# Substitutions in a helical minibinder against the esterase TesA

The starting design was a 64-residue, three-helix minibinder modelled against the bacterial esterase TesA. Every structure and effect described here came from computational prediction rather than measurement.

Target sequence: MKPFPLALPFAVVLLYSGALRSLYAQAAVPAPARERRILVLGDSLAAGLGVEPQQAFPALLQHKITQAGWPDRVVNAGVSGDTSADGLARIDWLLKQPIDVLILELGGNDGLRGLTASATKTNLQEIIDRVENKYPQAQIVLAGMQMPPNMGQDYLDAFRRIFPELAESNHAALVPFLLEGVGGRPELNQPDRIHPTAEGHKIVADNVWKVLKPLLERR

Starting design: MDKEVREWYRELYEKAREELGDEADALERVLDEMYEYAWDNNLSNEVESVLFELVSAFYKERAR

Folding the sequences together gives this model.
């Protein structure tokens, strides 16, 4: 049996569990150094498909934060196969907990499936809007995506423009190309040539960290 | 996938279903409780991964 039951009518039972220890600690603690919550809303890249969870780039970002001596926490909401529409479908639920930074890593599956670039852009804009409407001080880090050259030049150009255009219009931080130094390199990708190896994930984490680190330095 | 984590979610769901009588409402309530718990206790990546996979499946069915 779990240490505490579900429903709020069982608040008395919560007094005997670790959940209330956490609540009392928050209420009784002097104004502590504020830990920021960084939500990664992403797909199989964030989820770490084909590697150990601690090898995926969100866990590597947490390691970098911890090494910097910062109390901030990364929450990895990556789900393999998710499109921008799939992320939009669950964003309101994800925002039931307060976040300080959103790392938005969606659109790759949209592109691989040939979904229209304008539909992808619209979904990503709506996600940003929902975050900013609920948490006006939250900061957005947008992960730029590019498609392989075999998708046709007009589509490649339209898709590539989504991310810098969204970043500019929303004043969001931009990772210009998430897979920079990884894409197209067989030794850094799994046999599917799409998903990075553990070594590839280190480079992905570095690409994100270049943008995330200065943002987090502003306390 | 951690077997203990899946059993924990199933037990929470069964209890909520008995209280609420509607499967979708019970599942959403369990997901809400699990999110609050994971958030407050910084649960492992494996526990969070299970939660977010369930949430994605749940809201994909509700979205059109």
């Amino acid at each position: 049996m779990k240490p505490f039951p579900l429903a709020l009518p069982f608040a008395v039972v919560l007094l005997y569990s670790g959940a209330l220890r956490s609540l009392y600690a928050q209420a009784a603690v002097p104004a502590p150094a504020r830990e920021r919550r960084i939500l990664v809303l992403g797909d199989s890249l964030a989820a770490g498909l084909g590697v150990e969870p601690q090898q995926a780039f969100p866990a590597l970002l947490q390691h970098k934060i911890t090494q910097a001596g910062w109390p901030d926490r990364v929450v990895n909401a990556g789900v393999s196969g998710d499109t921008s529409a799939d992320g939009l479908a669950r964003i309101d639920w994800l925002l039931k907990q307060p976040i300080d930074v959103l790392i938005l890593e969606l659109g790759g599956n949209d592109g691989l499936r040939g979904l229209t670039a304008s539909a992808t852009k619209t979904n990503l804009q709506e996600i940003i809007d929902r975050v900013e409407n609920k948490y006006p001080q939250a900061q957005i880090v947008l992960a730029g995506m590019q498609m392989p050259p075999n998708m046709g030049q007009d589509y490649l150009d339209a898709f590539r423009r989504i991310f810098p255009e969204l970043a500019e219009s929303n004043h969001a931080a931009l990772v210009p190309f998430l897979l920079e130094g990884v894409g197209g390199r067989p030794e850094l990708n799994q046999p599917d040539r799409i998903h990075p190896t553990a070594e590839g994930h280190k480079i992905v984490a570095d690409n994100v960290w270049k943008v995330l680190k200065p943002l987090l330095e502003r306390r | 996938m951690d077997k203990e984590v899946r059993e924990w979610y199933r037990e929470l769901y069964e209890k909520a279903r008995e209280e609420l009588g509607d499967e979708a409402d019970a599942l959403e309530r369990v997901l809400d409780e699990m999110y609050e718990y994971a958030w407050d206790n910084n649960l492992s990546n494996e526990v969070e991964s299970v939660l977010f996979e369930l949430v994605s499946a749940f809201y994909k069915e509700r979205a059109r």

The binder's second and third helices faced the target. Binder residues L31, Y35, L51, F52, V55 and Y59 gathered around target W93, a tryptophan on a helix, while binder D32 hydrogen-bonded to it and formed a salt bridge with target K96. On one flank, binder W39 and N42 reached target strand residues R37 and R73, respectively. On the other, binder S56 hydrogen-bonded to target D82, and binder K60 paired with target D82 and D86.

## 1. E53F+S56W

When E53F+S56W was applied, predicted binding weakened sharply. In the third helix, binder E53 had only grazed target V79, whereas S56 had rested against it and hydrogen-bonded to target D82. The mutant could not be placed reliably on the target. A bulky tryptophan may have fitted poorly in the serine's polar site, but this pair alone could not assign the blame.

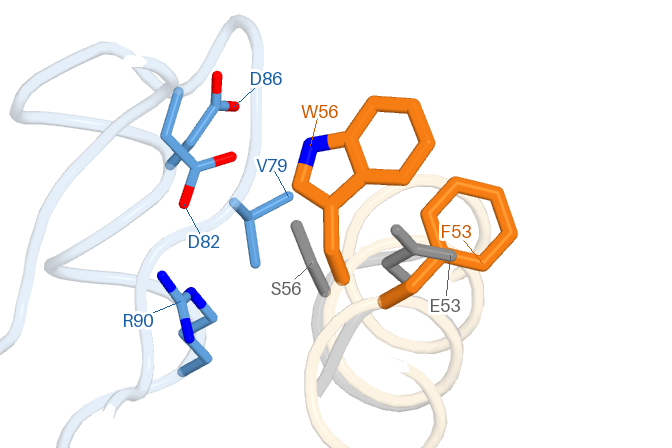
Binder E53F+S56W near target V79, D82, D86 and R90, with old side chains in gray, new ones in orange and target residues in blue. These views use one predicted model apiece and draw its polar contacts as dashes; only those that persist from model to model count as bonds in the text.

## 2. W8E+Y35V

The computed outcome of W8E+Y35V was a large loss of binding. Binder Y35, in the second helix, had lain against target W93, L94 and Q97 and hydrogen-bonded to the L94 backbone; valine reached only W93. Binder position 8 had no lasting target contact either way, although a charge replacing tryptophan could have disturbed the fold. Either substitution might have been responsible.

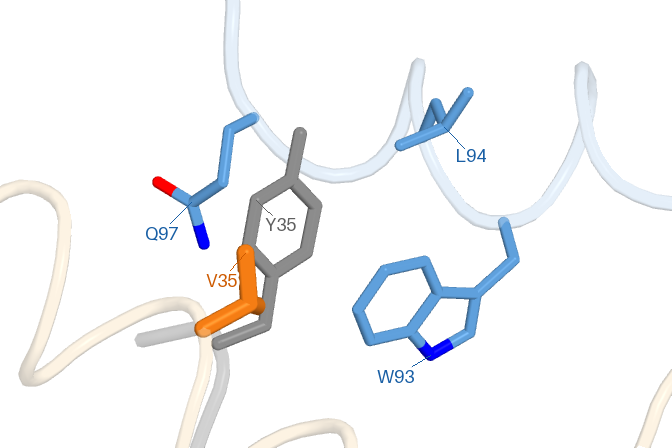
Binder Y35V beside target W93, L94 and Q97.

## 3. V55G

The V55G mutant's predicted affinity for the target increased, making it the running best. In the third helix, valine had pressed against target R90 and W93, while glycine scarcely reached W93. Glycine usually destabilizes helices, but the binder shifted, so removing a branched side chain may have let its neighbours settle more comfortably around the tryptophan.

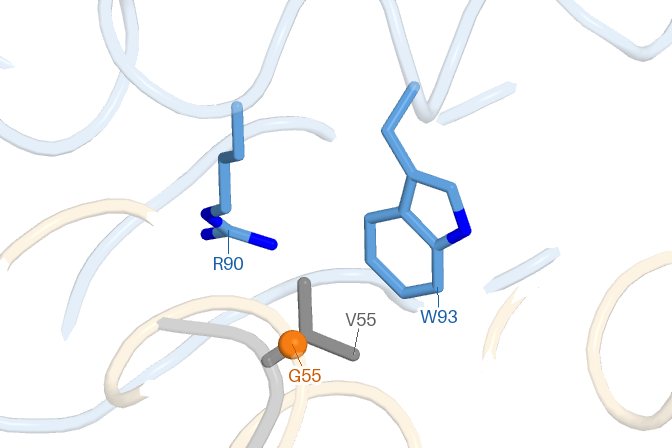
Binder V55G beside target R90 and W93.

## 4. Y35S

Following Y35S, the modelled complex was about as stable as the running best, and the substitution was not kept. Serine still touched target W93 but gave up target L94 and Q97, including the backbone hydrogen bond. Those contacts therefore seemed dispensable here. This cast suspicion on W8E in mutant 2, although serine differs from valine and V55G was now present.

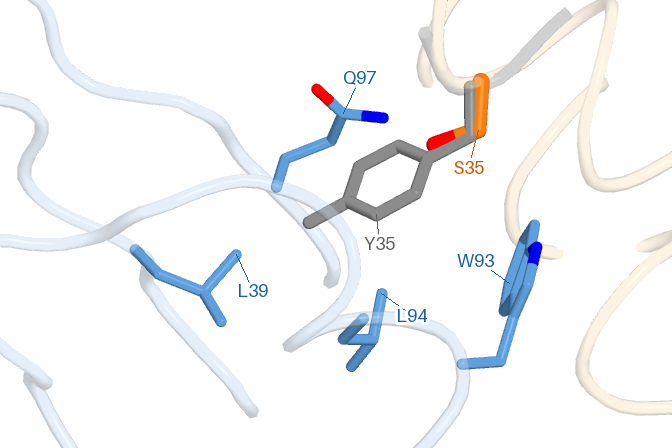
Binder Y35S with target L39, W93, L94 and Q97.

## 5. E53Y

In mutant E53Y, predicted binding was preserved, leaving the running best unchanged. Tyrosine, like glutamate, only brushed target V79, suggesting that this position offered an aromatic ring little to rest on. Binder N42 lost its hydrogen bond to target R73 without evident cost.

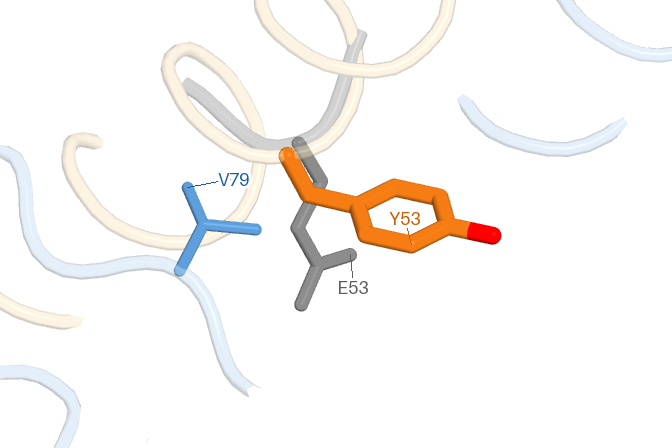
Binder E53Y near target V79, with the old binder laid onto the new pose.

## 6. Y9F

Had Y9F been adopted, the target would have been held about equally tightly, according to the prediction. Neither residue at this first-helix position made a persistent target contact. Removing the hydroxyl while keeping the ring apparently mattered little, and tyrosine stayed.

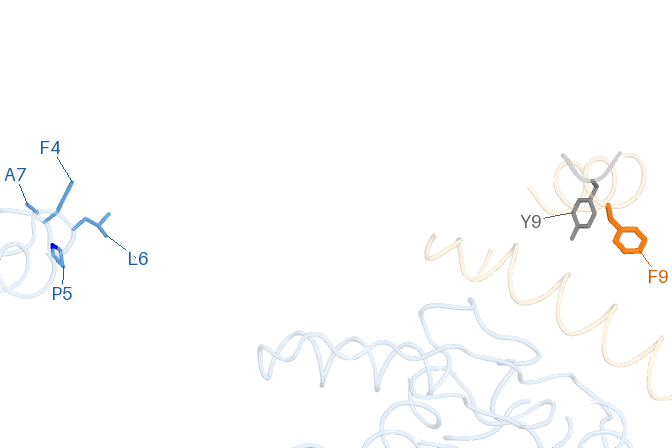
Binder Y9F with target F4, P5, L6 and A7.

## 7. L51R

When L51R was applied, the modelled association became far weaker. Binder L51, in the third helix, had sat against target W93, and the arginine mutant had no trustworthy placement. A long, charged side chain probably suited this hydrophobic cluster poorly, since burying a charge without a partner is costly.

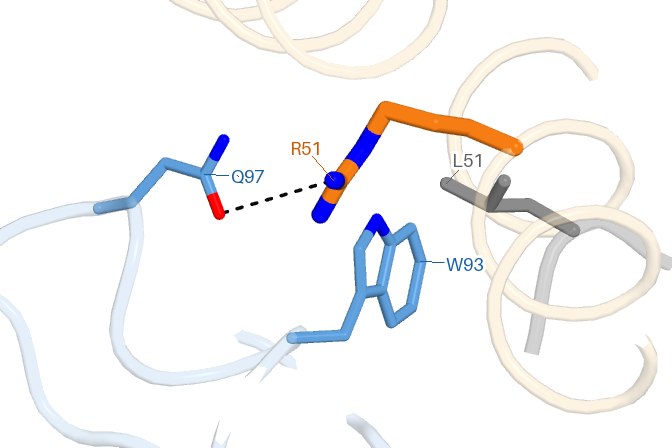
Binder L51R with target W93 and Q97.

## 8. R10E

The predicted outcome of R10E was no real change in binding, and it was not carried forward. This first-helix position made no steady contact with the target whichever charge it bore, which probably explained the tolerance.

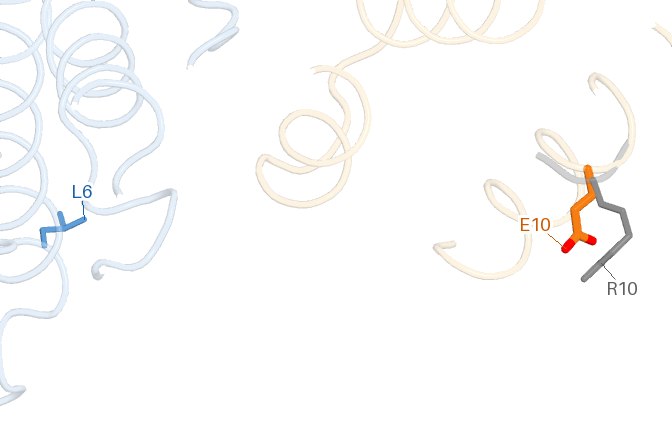
Binder R10E with target L6.

## 9. A63G

The A63G mutant's computed affinity decreased. Near the end of the third helix, alanine had lightly touched target A89, and glycine lost that contact. The missing methyl group, or a more flexible helix end, could have accounted for the decline.

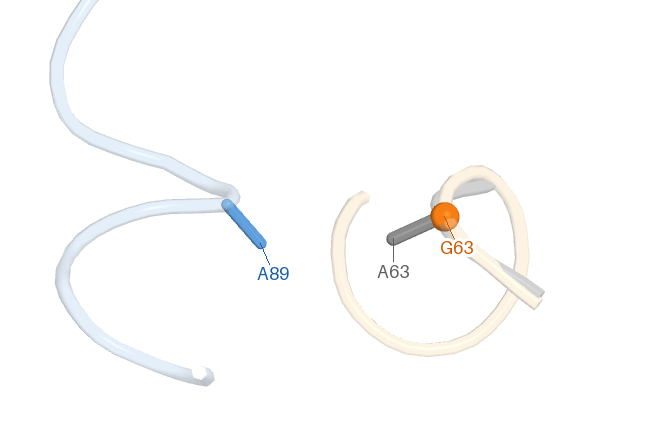
Binder A63G near target A89.

## 10. E28L

Following E28L, the complex was predicted to be much less stable. Binder E28, in the second helix, had just reached target K96; leucine made no lasting contact. The binder also shifted, bringing its E46 near the like-charged target E52. Lost attraction to the lysine and new repulsion were plausible causes, because charges can interact without close packing.

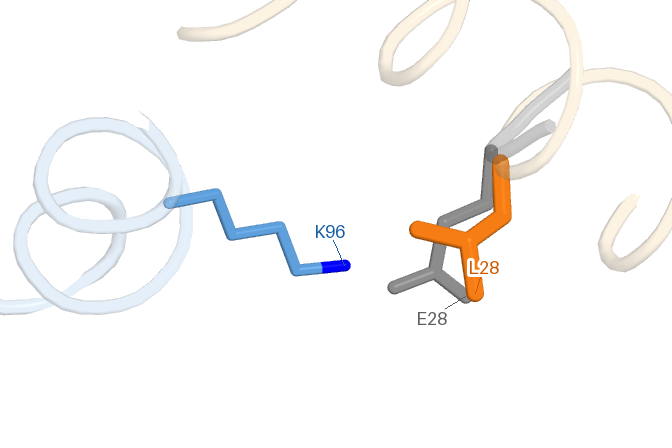
Binder E28L near target K96.

## 11. Y9I+L31Y

In mutant Y9I+L31Y, predicted binding was greatly diminished. Binder position 9 remained outside the interface. In the second helix, binder L31 had leaned on target W93, while tyrosine also reached target K96 and Q97, and the binder sat in a different pose. The larger ring may have disrupted the fit, although a contribution from Y9I could not be excluded.

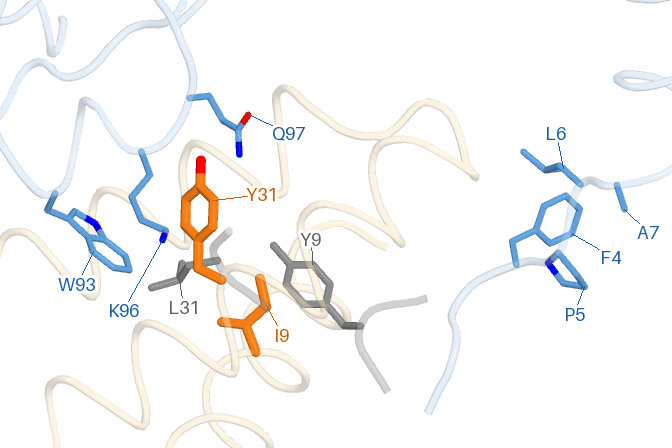
Binder Y9I+L31Y with target F4 through A7, W93, K96 and Q97.

## 12. N45W

Had N45W been adopted, the expected hold on the target would have been about the same, so asparagine stayed. Early in the third helix, it had touched target P53, whereas tryptophan also spread across target Q54, A59, Q62, V74 and N76. Meanwhile, binder N42 lost contact with target R73, so gains and losses may have cancelled.

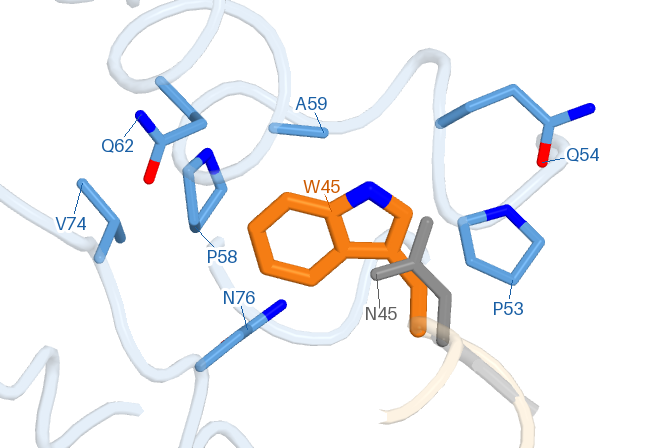
Binder N45W with target P53, Q54, P58, A59, Q62, V74 and N76.

## 13. E53F

When E53F was applied alone, predicted binding persisted essentially unchanged, as did the running best. Phenylalanine merely skimmed target V79, just as glutamate and tyrosine had. This pointed to S56W as the likely problem in mutant 1, with the caveat that the earlier mutant lacked V55G.

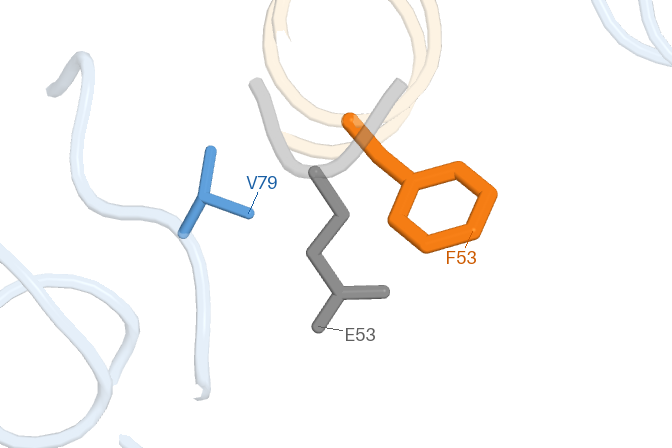
Binder E53F near target V79.

## 14. K15E

The computed outcome of K15E was a gain in binding, and it joined V55G in the running best. Neither side chain at this first-helix position touched the target consistently. As the pose shifted, binder E28 formed a salt bridge with target K96, and the binder A38 backbone hydrogen-bonded to target R73, while binder W39 lost its backbone hydrogen bond to target R37. The benefit seemed indirect, perhaps because a more negative binder suited these basic target residues, although R10E had brought no such gain.

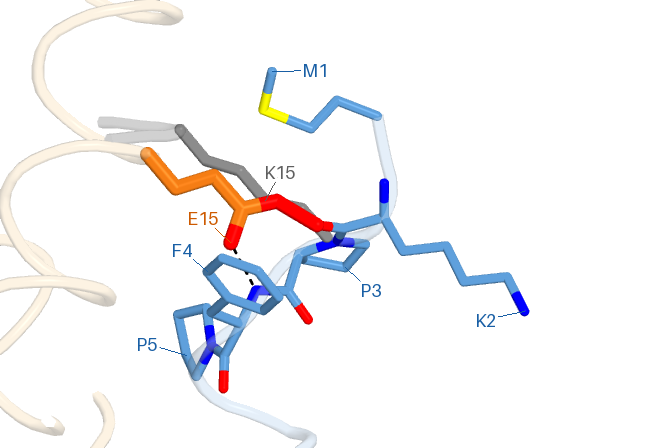
Binder K15E with target M1 through P5, with the old binder laid onto the new pose.

## 15. V30A+L51I

The V30A+L51I mutant's predicted affinity increased, and both substitutions were kept. Binder position 30, in the second helix, had no regular target contact before or after, while isoleucine maintained leucine's hydrophobic contact with target W93. Binder N42 gained a hydrogen bond to target R37, but the recently formed bonds from binder E28 and A38 disappeared. Subtle repacking may have helped, though neither substitution could be credited separately.

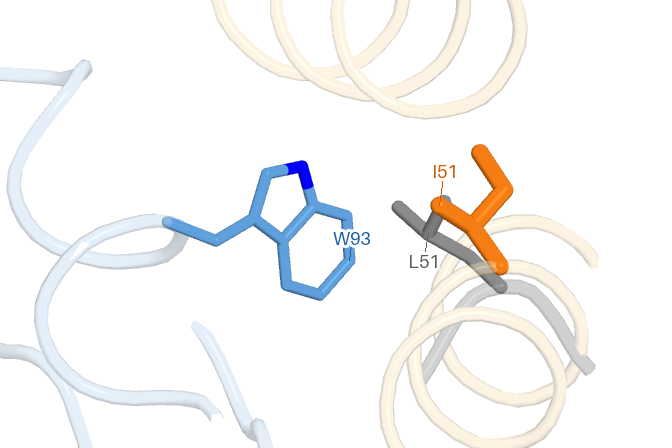
Binder L51I beside target W93.

## What this target wanted from a binder

The best design overall carried K15E+V30A+L51I+V55G. Its interface was modelled with confidence, and its predicted binding was far better than that of the starting design.

Final design: MDKEVREWYRELYEEAREELGDEADALERALDEMYEYAWDNNLSNEVESVIFELGSAFYKERAR

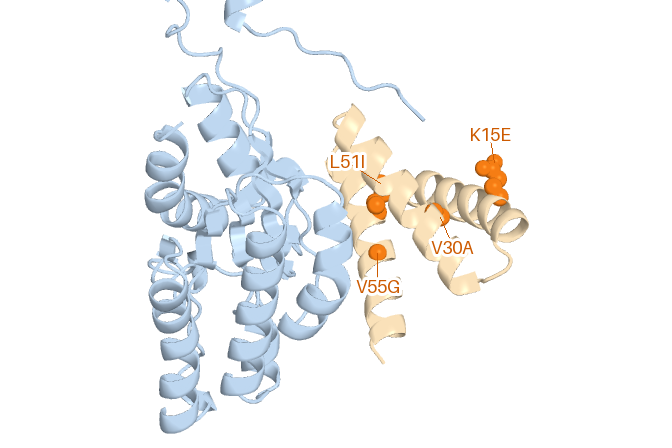
The whole final complex, with the target in pale blue, the binder in pale orange and side chains that differ from the start as orange spheres.

The predictions favored a hydrophobic cradle around target W93, formed by binder L31, Y35, I51, F52 and Y59. Fit appeared to matter more than bulk: leucine suited binder position 31, leucine or isoleucine suited 51, glycine outperformed valine at 55, and 35 tolerated serine.

Around that centre, the favored designs kept acidic binder D32 and E28 for target K96, a small polar S56 for target D82, and a basic K60 for target D82 and D86. Aromatic binder W39 and polar N42 and E48 engaged the flank bearing target R37 and R73. Several of these, like binder F52 and Y59, were never varied, so their importance was inferred from contacts alone. Outside the interface, glutamate was preferred to lysine at binder position 15.

The predictions disfavored arginine at binder position 51, leucine at 28 and glycine at 63. Paired substitutions also suggested, less firmly, avoiding large aromatics at 31 and 56 and glutamate at 8. Aromatic rings at 45 or 53 brought no predicted advantage.